Researcher: The target is the FeS cluster biogenesis domain-containing protein from Thermoactinomycetaceae.

Target sequence: MEIQVTGPAAKALRSKQGSETVAWRLAAVHAGCGCGEDLLFEMERDHPRPDDVWLKAEGIPFLIDPHSRSYLDRKLVVDYCEERGTFTLKSDSQIYRSHIRL

Starting minibinder: MTVVEKLLIKLKDRLIKKAGAEIENFRFNDDGSGVLQAIVPKKNEKELRKLIRDFKREVKKKKKYLERANIMLVEYNDDELELIINLKLKQ

The predicted pose of the binder on its target:
Amino acid sequence: MEIQVTGPAAKALRSKQGSETVAWRLAAVHAGCGCGEDLLFEMERDHPRPDDVWLKAEGIPFLIDPHSRSYLDRKLVVDYCEERGTFTLKSDSQIYRSHIRL
Amino acid sequence: MTVVEKLLIKLKDRLIKKAGAEIENFRFNDDGSGVLQAIVPKKNEKELRKLIRDFKREVKKKKKYLERANIMLVEYNDDELELIINLKLKQ
Repeated sequence: MEIQVTGPAAKALRSKQGSETVAWRLAAVHAGCGCGEDLLFEMERDHPRPDDVWLKAEGIPFLIDPHSRSYLDRKLVVDYCEERGTFTLKSDSQIYRSHIRL
Repeated sequence: MTVVEKLLIKLKDRLIKKAGAEIENFRFNDDGSGVLQAIVPKKNEKELRKLIRDFKREVKKKKKYLERANIMLVEYNDDELELIINLKLKQ
């Protein structure tokens, strides 16, 4: 499993860090309607947990729990639109979440 | 046309016509996957949710052909909702 962080996204993520490096959790959460597999994907600051998958790109650590890993493709991209001030989490085949404000 | 293409084209056209949607992303990939991303005014939320319910029913009928079917409805801003749909045909 790998993650790419684009140049604009790396710059924007670094500007969101304080004096300490903080890891970004990528999580798939089931949203409740029950008529299909409604998943919400989140990108949030978090602390490591024992079974997390660790990814690092552009010096930025990411955390993925084993459950969320099963819903993510092998190659992930974090991108940033400077004009909108928003991030996108995607792969070649999916958009997991768009218009993310951190 | 594949099942993924038929489902997403039909929904895209209904979103535009009945819910006032603006389409941000609409594509099909060589691996049998398809993505639909739409922005919809919150004032049309009732009609949007009806279209999503109808779409989920159609997806359920075609589930044996699909490897992936994910439907996300999230807030875009104070006045708009964002719908993101990822489908993938079984190989």

All structures and binding outcomes here come from computed models of the complex, not from measurements.

Does the binder with N70L, M72Q and V74L retain less affinity than the starting design?

Modeller: Yes, it is predicted to retain less, so the start remains the running best. On binder strand 3, L70 meets target F41 but gives up the hydrogen bond to the L39 backbone. Binder Q72 adds bonds to the target backbone at F41 and Y96, and L74 rests against target L40 and R97. This candidate alone cannot assign blame.

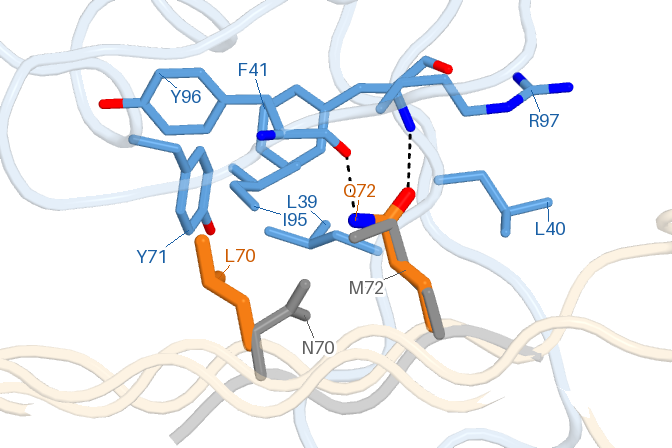
Binder M72Q and N70L near target L39, F41 and Y96, with old side chains gray, new ones orange and target residues blue. Here and below, any dashes link polar atoms that lie close in one sampled model; the description keeps to bonds found in a majority of the models.

Researcher: Which direction does affinity move with Y76F?

Modeller: Predicted affinity stays put, and the substitution is not kept. Either ring on strand 3 lies against target H99, so the hydroxyl seems dispensable.

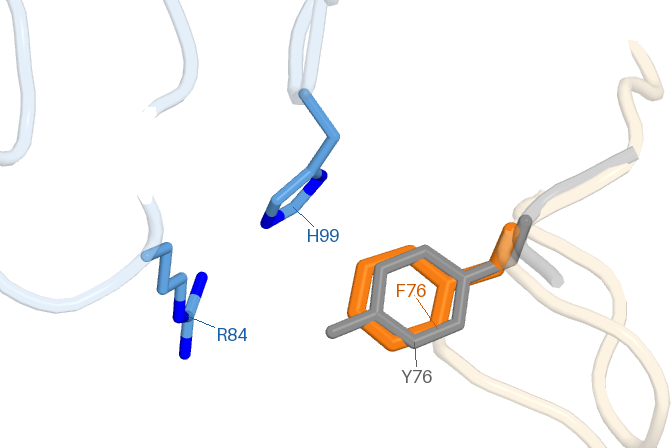
Binder Y76F beside target R84 and H99.

Researcher: What happens to binding when the binder carries M72Q alone?

Modeller: Predicted binding improves, making this the running best. Methionine nestles among target L39, L40, F41 and Y96. Glutamine still touches the leucines, while its amide hydrogen-bonds to the F41 and Y96 backbone, probably satisfying polar groups that methionine cannot. The earlier loss therefore points to N70L, V74L or both.

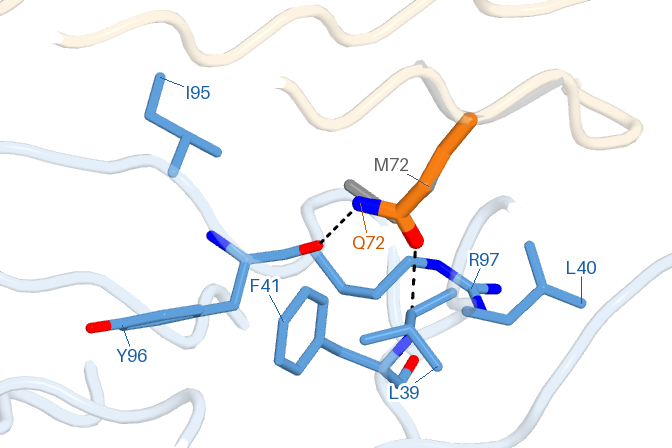
Binder M72Q among target L39, L40, F41 and Y96.

Researcher: Before I put I71V on the order sheet, does it hurt binding?

Modeller: No, it is predicted to help, and it is carried forward. Both side chains on strand 3 only graze target D38 and L39. Neighbouring binder N70 gains contact with L39, so the smaller residue may let the strand settle, though its own contacts don't explain the gain.

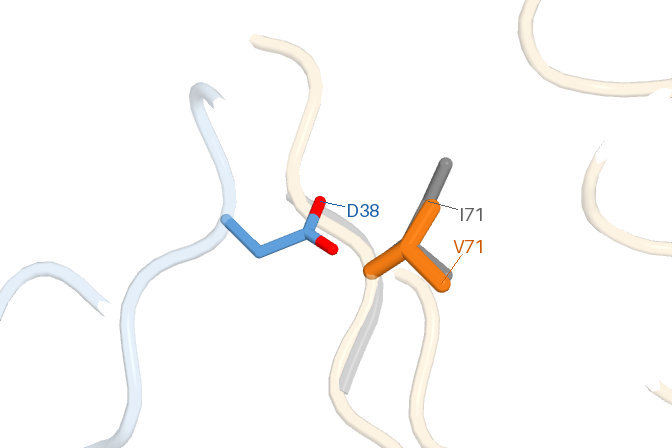
Binder I71V beside target D38.

Researcher: Are E24G, D31N and E82G together predicted to strengthen or weaken binding?

Modeller: To weaken it greatly, with no reliable placement of the binder, so they are dropped. In the running best, binder loop residue D31 hydrogen-bonds to target S93, E82 on strand 4 bonds to target H99, and E24 on strand 1 brushes that histidine. Glycines may also destabilize the strands, but the effects cannot be separated.

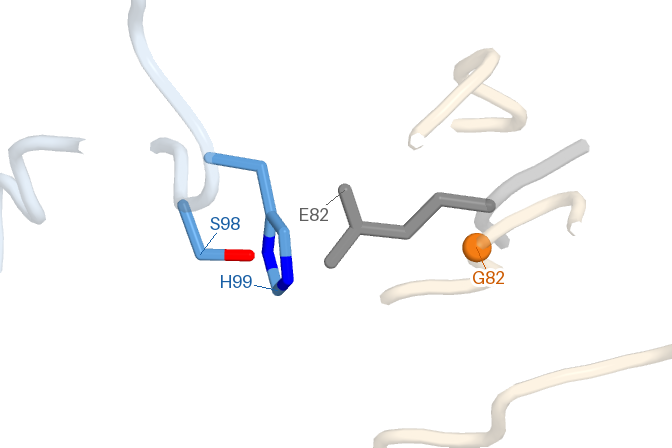
Binder E82G with target S98 and H99.

Researcher: Does the I39L candidate retain less affinity than the running best?

Modeller: No, it is expected to retain about the same, and it is not adopted. Neither residue at this strand 2 position touches the target consistently.

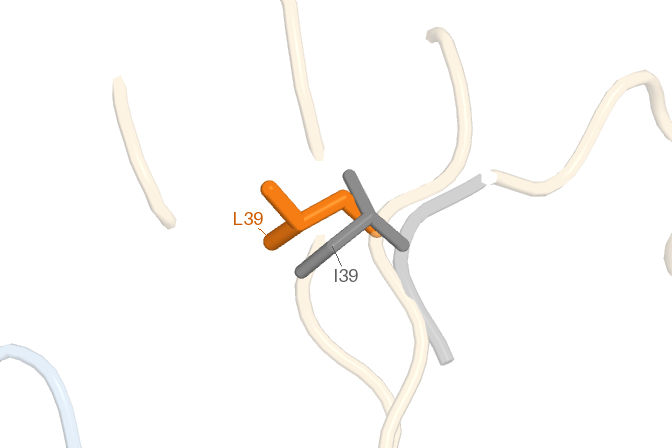
Binder I39L, with no target residue close enough to draw.

Researcher: Which way does affinity move with N25A, V74A and I84L?

Modeller: Sharply downward in the prediction, so none is kept. The alanines largely give up the contacts of binder N25 with target I95 and binder V74 with target R97. On strand 4, L84 touches both target residues, as isoleucine does. Lost packing is a plausible cause, though no substitution is isolated.

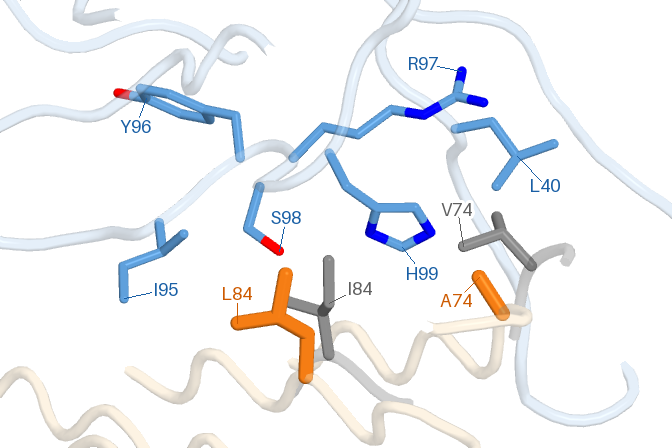
Binder I84L and V74A near target I95, R97 and H99.

Researcher: What happens to binding with E82D?

Modeller: Predicted binding stays level, and E82 remains. The shorter aspartate loses the hydrogen bond to target H99, but binder E24 picks one up, perhaps compensating. Binder Q72 also slips off target L39.

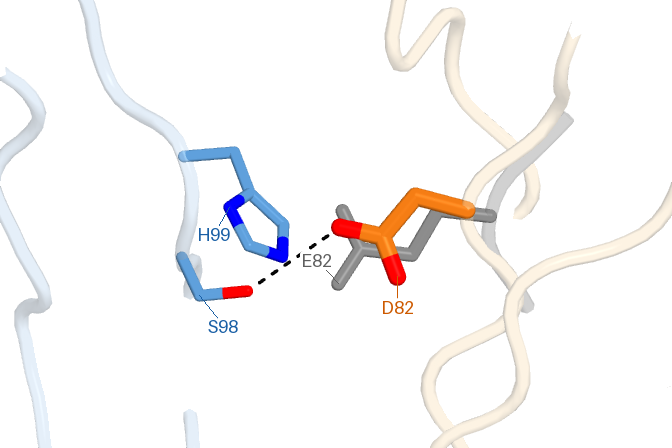
Binder E82D beside target S98 and H99.

Researcher: Before I order R27Y, Q37N and Y76F together, do they hurt binding?

Modeller: No, they are predicted to help, and all join the running best. On strand 1, Y27 lies against target I95, where arginine only skims the loop. Binder N37 on strand 2 keeps the hydrogen bond to target S98, F76 stays against target H99, and binder N29 gains a bond to the target's D92 backbone. Y76F is neutral alone, which suggests the gain involves one or both of the others.

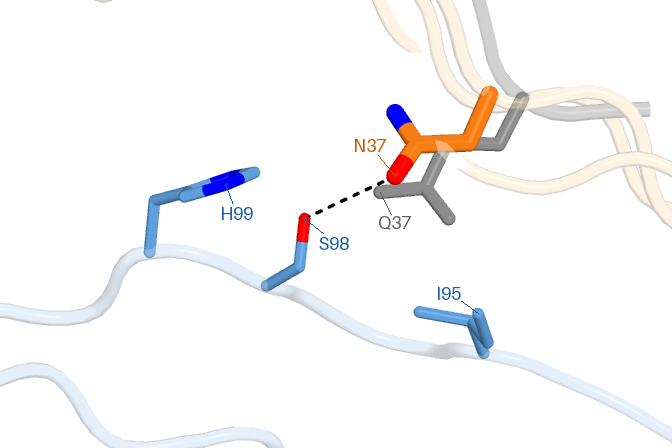
Binder Q37N near target I95, S98 and H99.

Researcher: Is the candidate with R49V, Q72R and V74E predicted to strengthen or weaken binding?

Modeller: To weaken it greatly, so it is discarded. The binder docks differently: position 72 loses its hold on target L39, L40, F41 and Y96, and position 74 leaves target R97. Charges may be poorly tolerated in this closely packed stretch. Binder position 49, on helix 2, has no lasting contact either way.

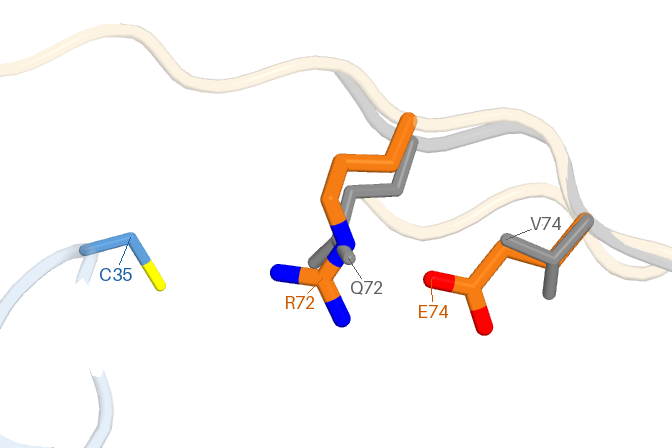
Binder Q72R and V74E near target C35, with the old binder laid onto the new pose.

Researcher: Does E82Q retain less affinity than the running best?

Modeller: No, computed affinity is about the same, and E82 stays. Glutamine keeps the hydrogen bond to target S98 but not to H99, so neither that bond nor the charge seems essential.

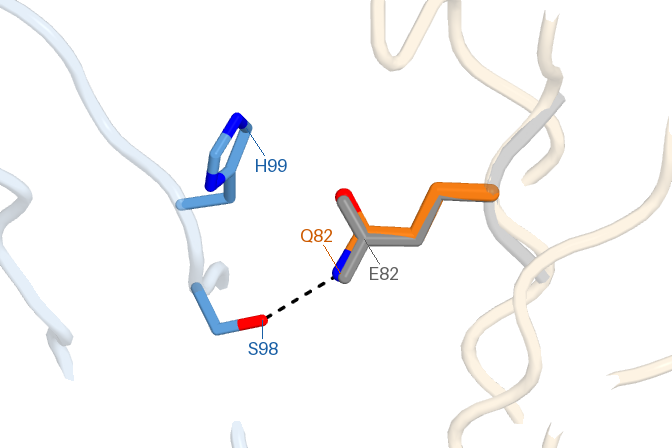
Binder E82Q beside target S98 and H99.

Researcher: Where does affinity go with S33N, V71R and K88N?

Modeller: Far downward in the prediction, and they are rejected. In the running best, binder S33 hydrogen-bonds to the target's S93 backbone, the binder's V71 backbone bonds to target D38, and binder K88 just reaches S93. The candidate has no trustworthy pose, so its contacts cannot reveal the cause.

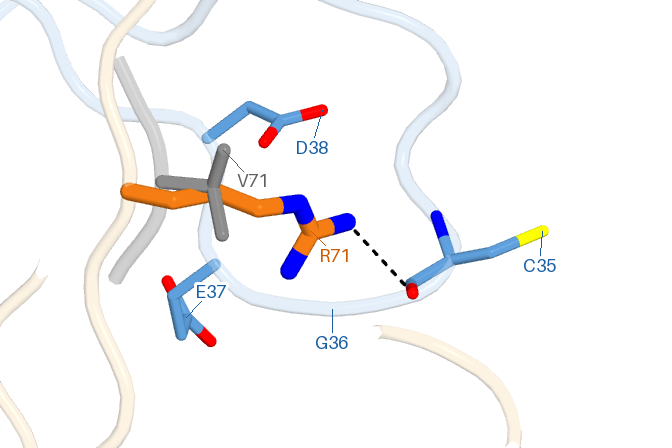
Binder V71R with target C35, G36, E37 and D38.

Researcher: What happens to binding with V71R alone?

Modeller: Predicted binding deteriorates severely, so V71 stays. Arginine forms a salt bridge with target D38 and pairs its backbone with target L39. Despite further gains along strand 3, binder Y27 leaves target I95, and binder D31 and S33 lose their bonds to target S93. The bulky residue may shift the sheet away from that loop.

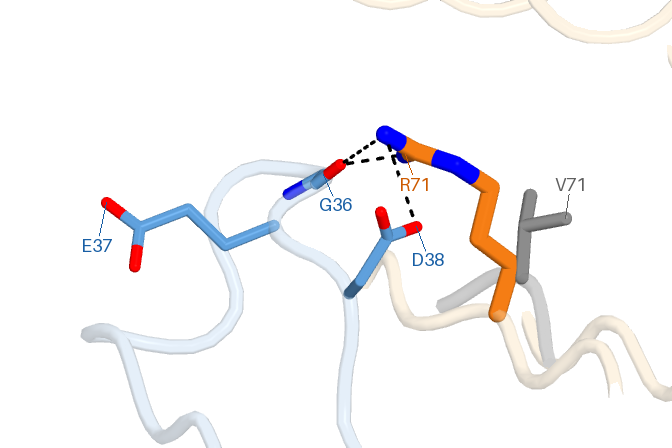
Binder V71R beside target G36, E37 and D38.

Researcher: Before I order E24N, N25D and Q72N together, do they hurt binding?

Modeller: Yes, modelled binding suffers badly, and none is kept. Binder position 24 loses its salt bridge to target R84, and position 25 most of its contact with target I95. Binder N72 touches target L40 but seems too short to bond to the F41 and Y96 backbone. The contacts of binder Y27, D31 and S33 also go, so the damage may be shared.

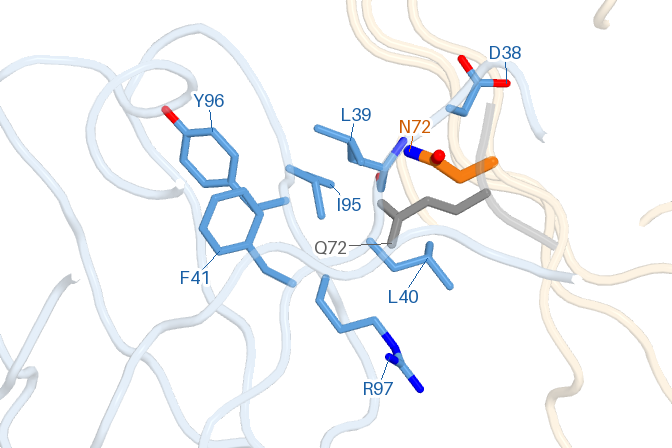
Binder Q72N among target L39, L40, F41 and Y96.

Researcher: Is N29L predicted to strengthen or weaken binding?

Modeller: To weaken it, so N29 remains on strand 1. Leucine leans on target S93 but cannot replace the amide's hydrogen bond to the D92 backbone. Binder D31 and S33 lose their bonds to S93, although binder R68 gains one. This part of the target loop appears to prefer polar partners.

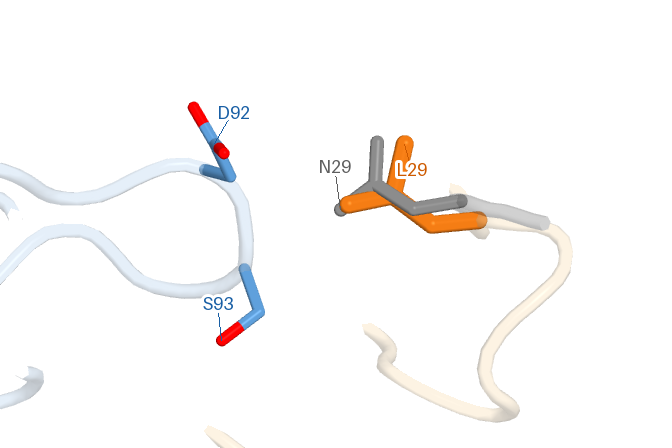
Binder N29L beside target D92 and S93.

Researcher: Does I23V retain less affinity than the running best?

Modeller: No, predicted affinity is about the same, and it is not adopted. Neither side chain at this strand 1 position engages the target steadily.

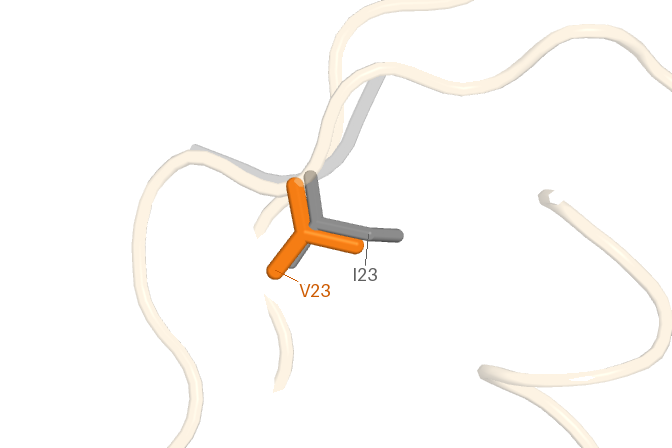
Binder I23V, with no target residue within drawing distance.

Researcher: Which direction does affinity move with R68E?

Modeller: Steeply downward in the prediction, so R68 stays. This strand 3 arginine rests on target Q94 and hydrogen-bonds to it. Glutamate might be repelled by nearby target D73, but no dependable pose emerges to support that.

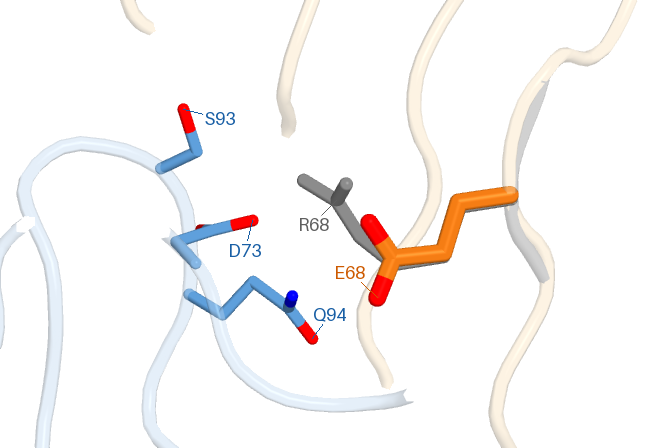
Binder R68E laid onto the earlier design's pose, near target D73, S93 and Q94.

Researcher: What happens to binding with R49Q?

Modeller: Predicted binding stays level, and R49 is retained. Neither residue on helix 2 holds a target contact. Binder Y27 comes off target I95, which suggests that contact alone is not decisive.

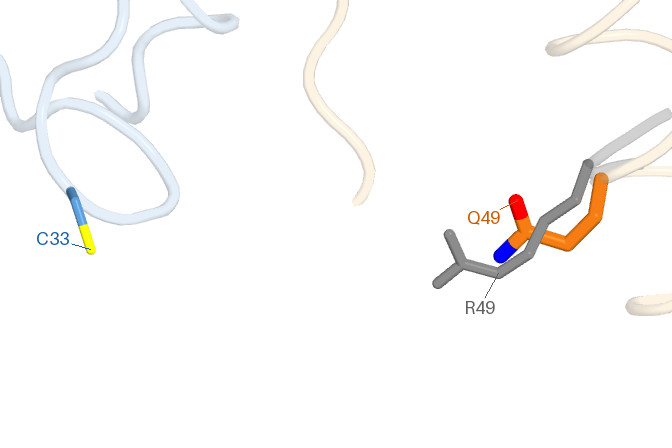
Binder R49Q near target C33.

Researcher: Before I order K17N, N70L and Q72T together, do they hurt binding?

Modeller: Yes, predicted binding suffers greatly, and they are dropped. Binder L70 again trades its bond to the target's L39 backbone for contact with F41. Binder T72 bonds to the target backbone at L39 instead of F41 and Y96. Binder V71 switches from target D38 to E37 and L39, while binder N29 and D31 lose their bonds, suggesting a shifted sheet. Position 17, on binder helix 1, stays out of the interface.

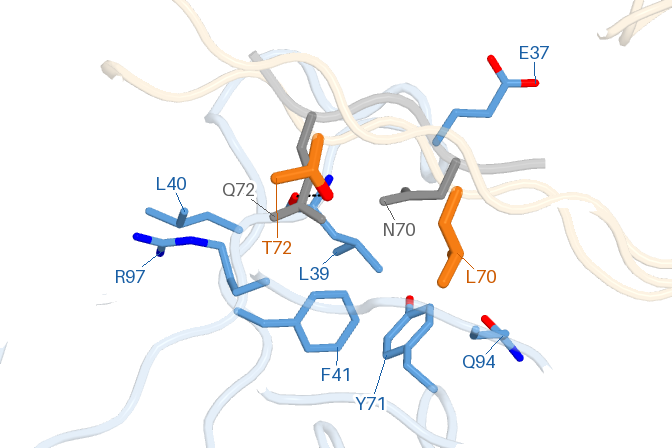
Binder Q72T and N70L near target E37, L39, L40 and F41.

Researcher: Which design is best overall?

Modeller: The one carrying R27Y, Q37N, I71V, M72Q and Y76F. It is predicted to bind far better than the start, with a confidently modelled interface.

Final sequence: MTVVEKLLIKLKDRLIKKAGAEIENFYFNDDGSGVLNAIVPKKNEKELRKLIRDFKREVKKKKKYLERANVQLVEFNDDELELIINLKLKQ

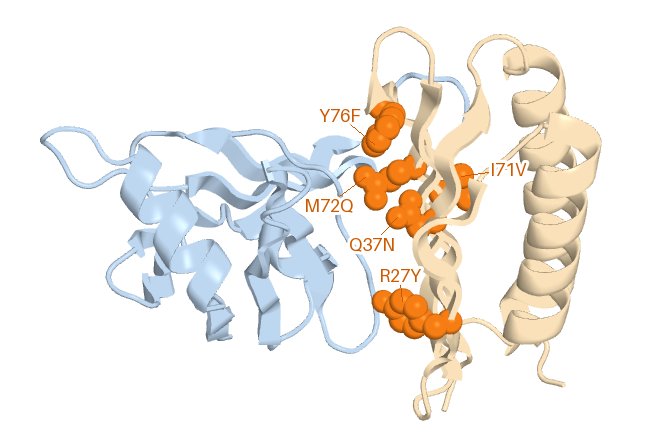
The whole final complex, with the target pale blue, the binder pale orange and side chains that differ from the start as orange spheres.

Researcher: What does this target want from a binder?

Modeller: The predictions favor a sheet that engages both the target's D38 to F41 stretch and its D92 to H99 loop. On binder strand 3, the clearest preferences are glutamine at 72, long enough to bridge the backbones of both segments, a small valine at 71, and arginine over glutamate at 68. Binder N70 and V74 also look useful, though that evidence comes from combined substitutions.

Facing the loop, the predictions favor polar binder residues N29, D31 and S33 at target D92 and S93, with binder N25, Y27, V35, I84 and N86 surrounding target I95. Binder positions 23, 39, 49, 76 and 82 tolerate modest changes.

They disfavor arginine at binder position 71, even with its salt bridge, and leucine at 29. Combinations that put leucine at 70, replace Q72, or trim interface strand residues to alanine or glycine are also predicted to bind more weakly.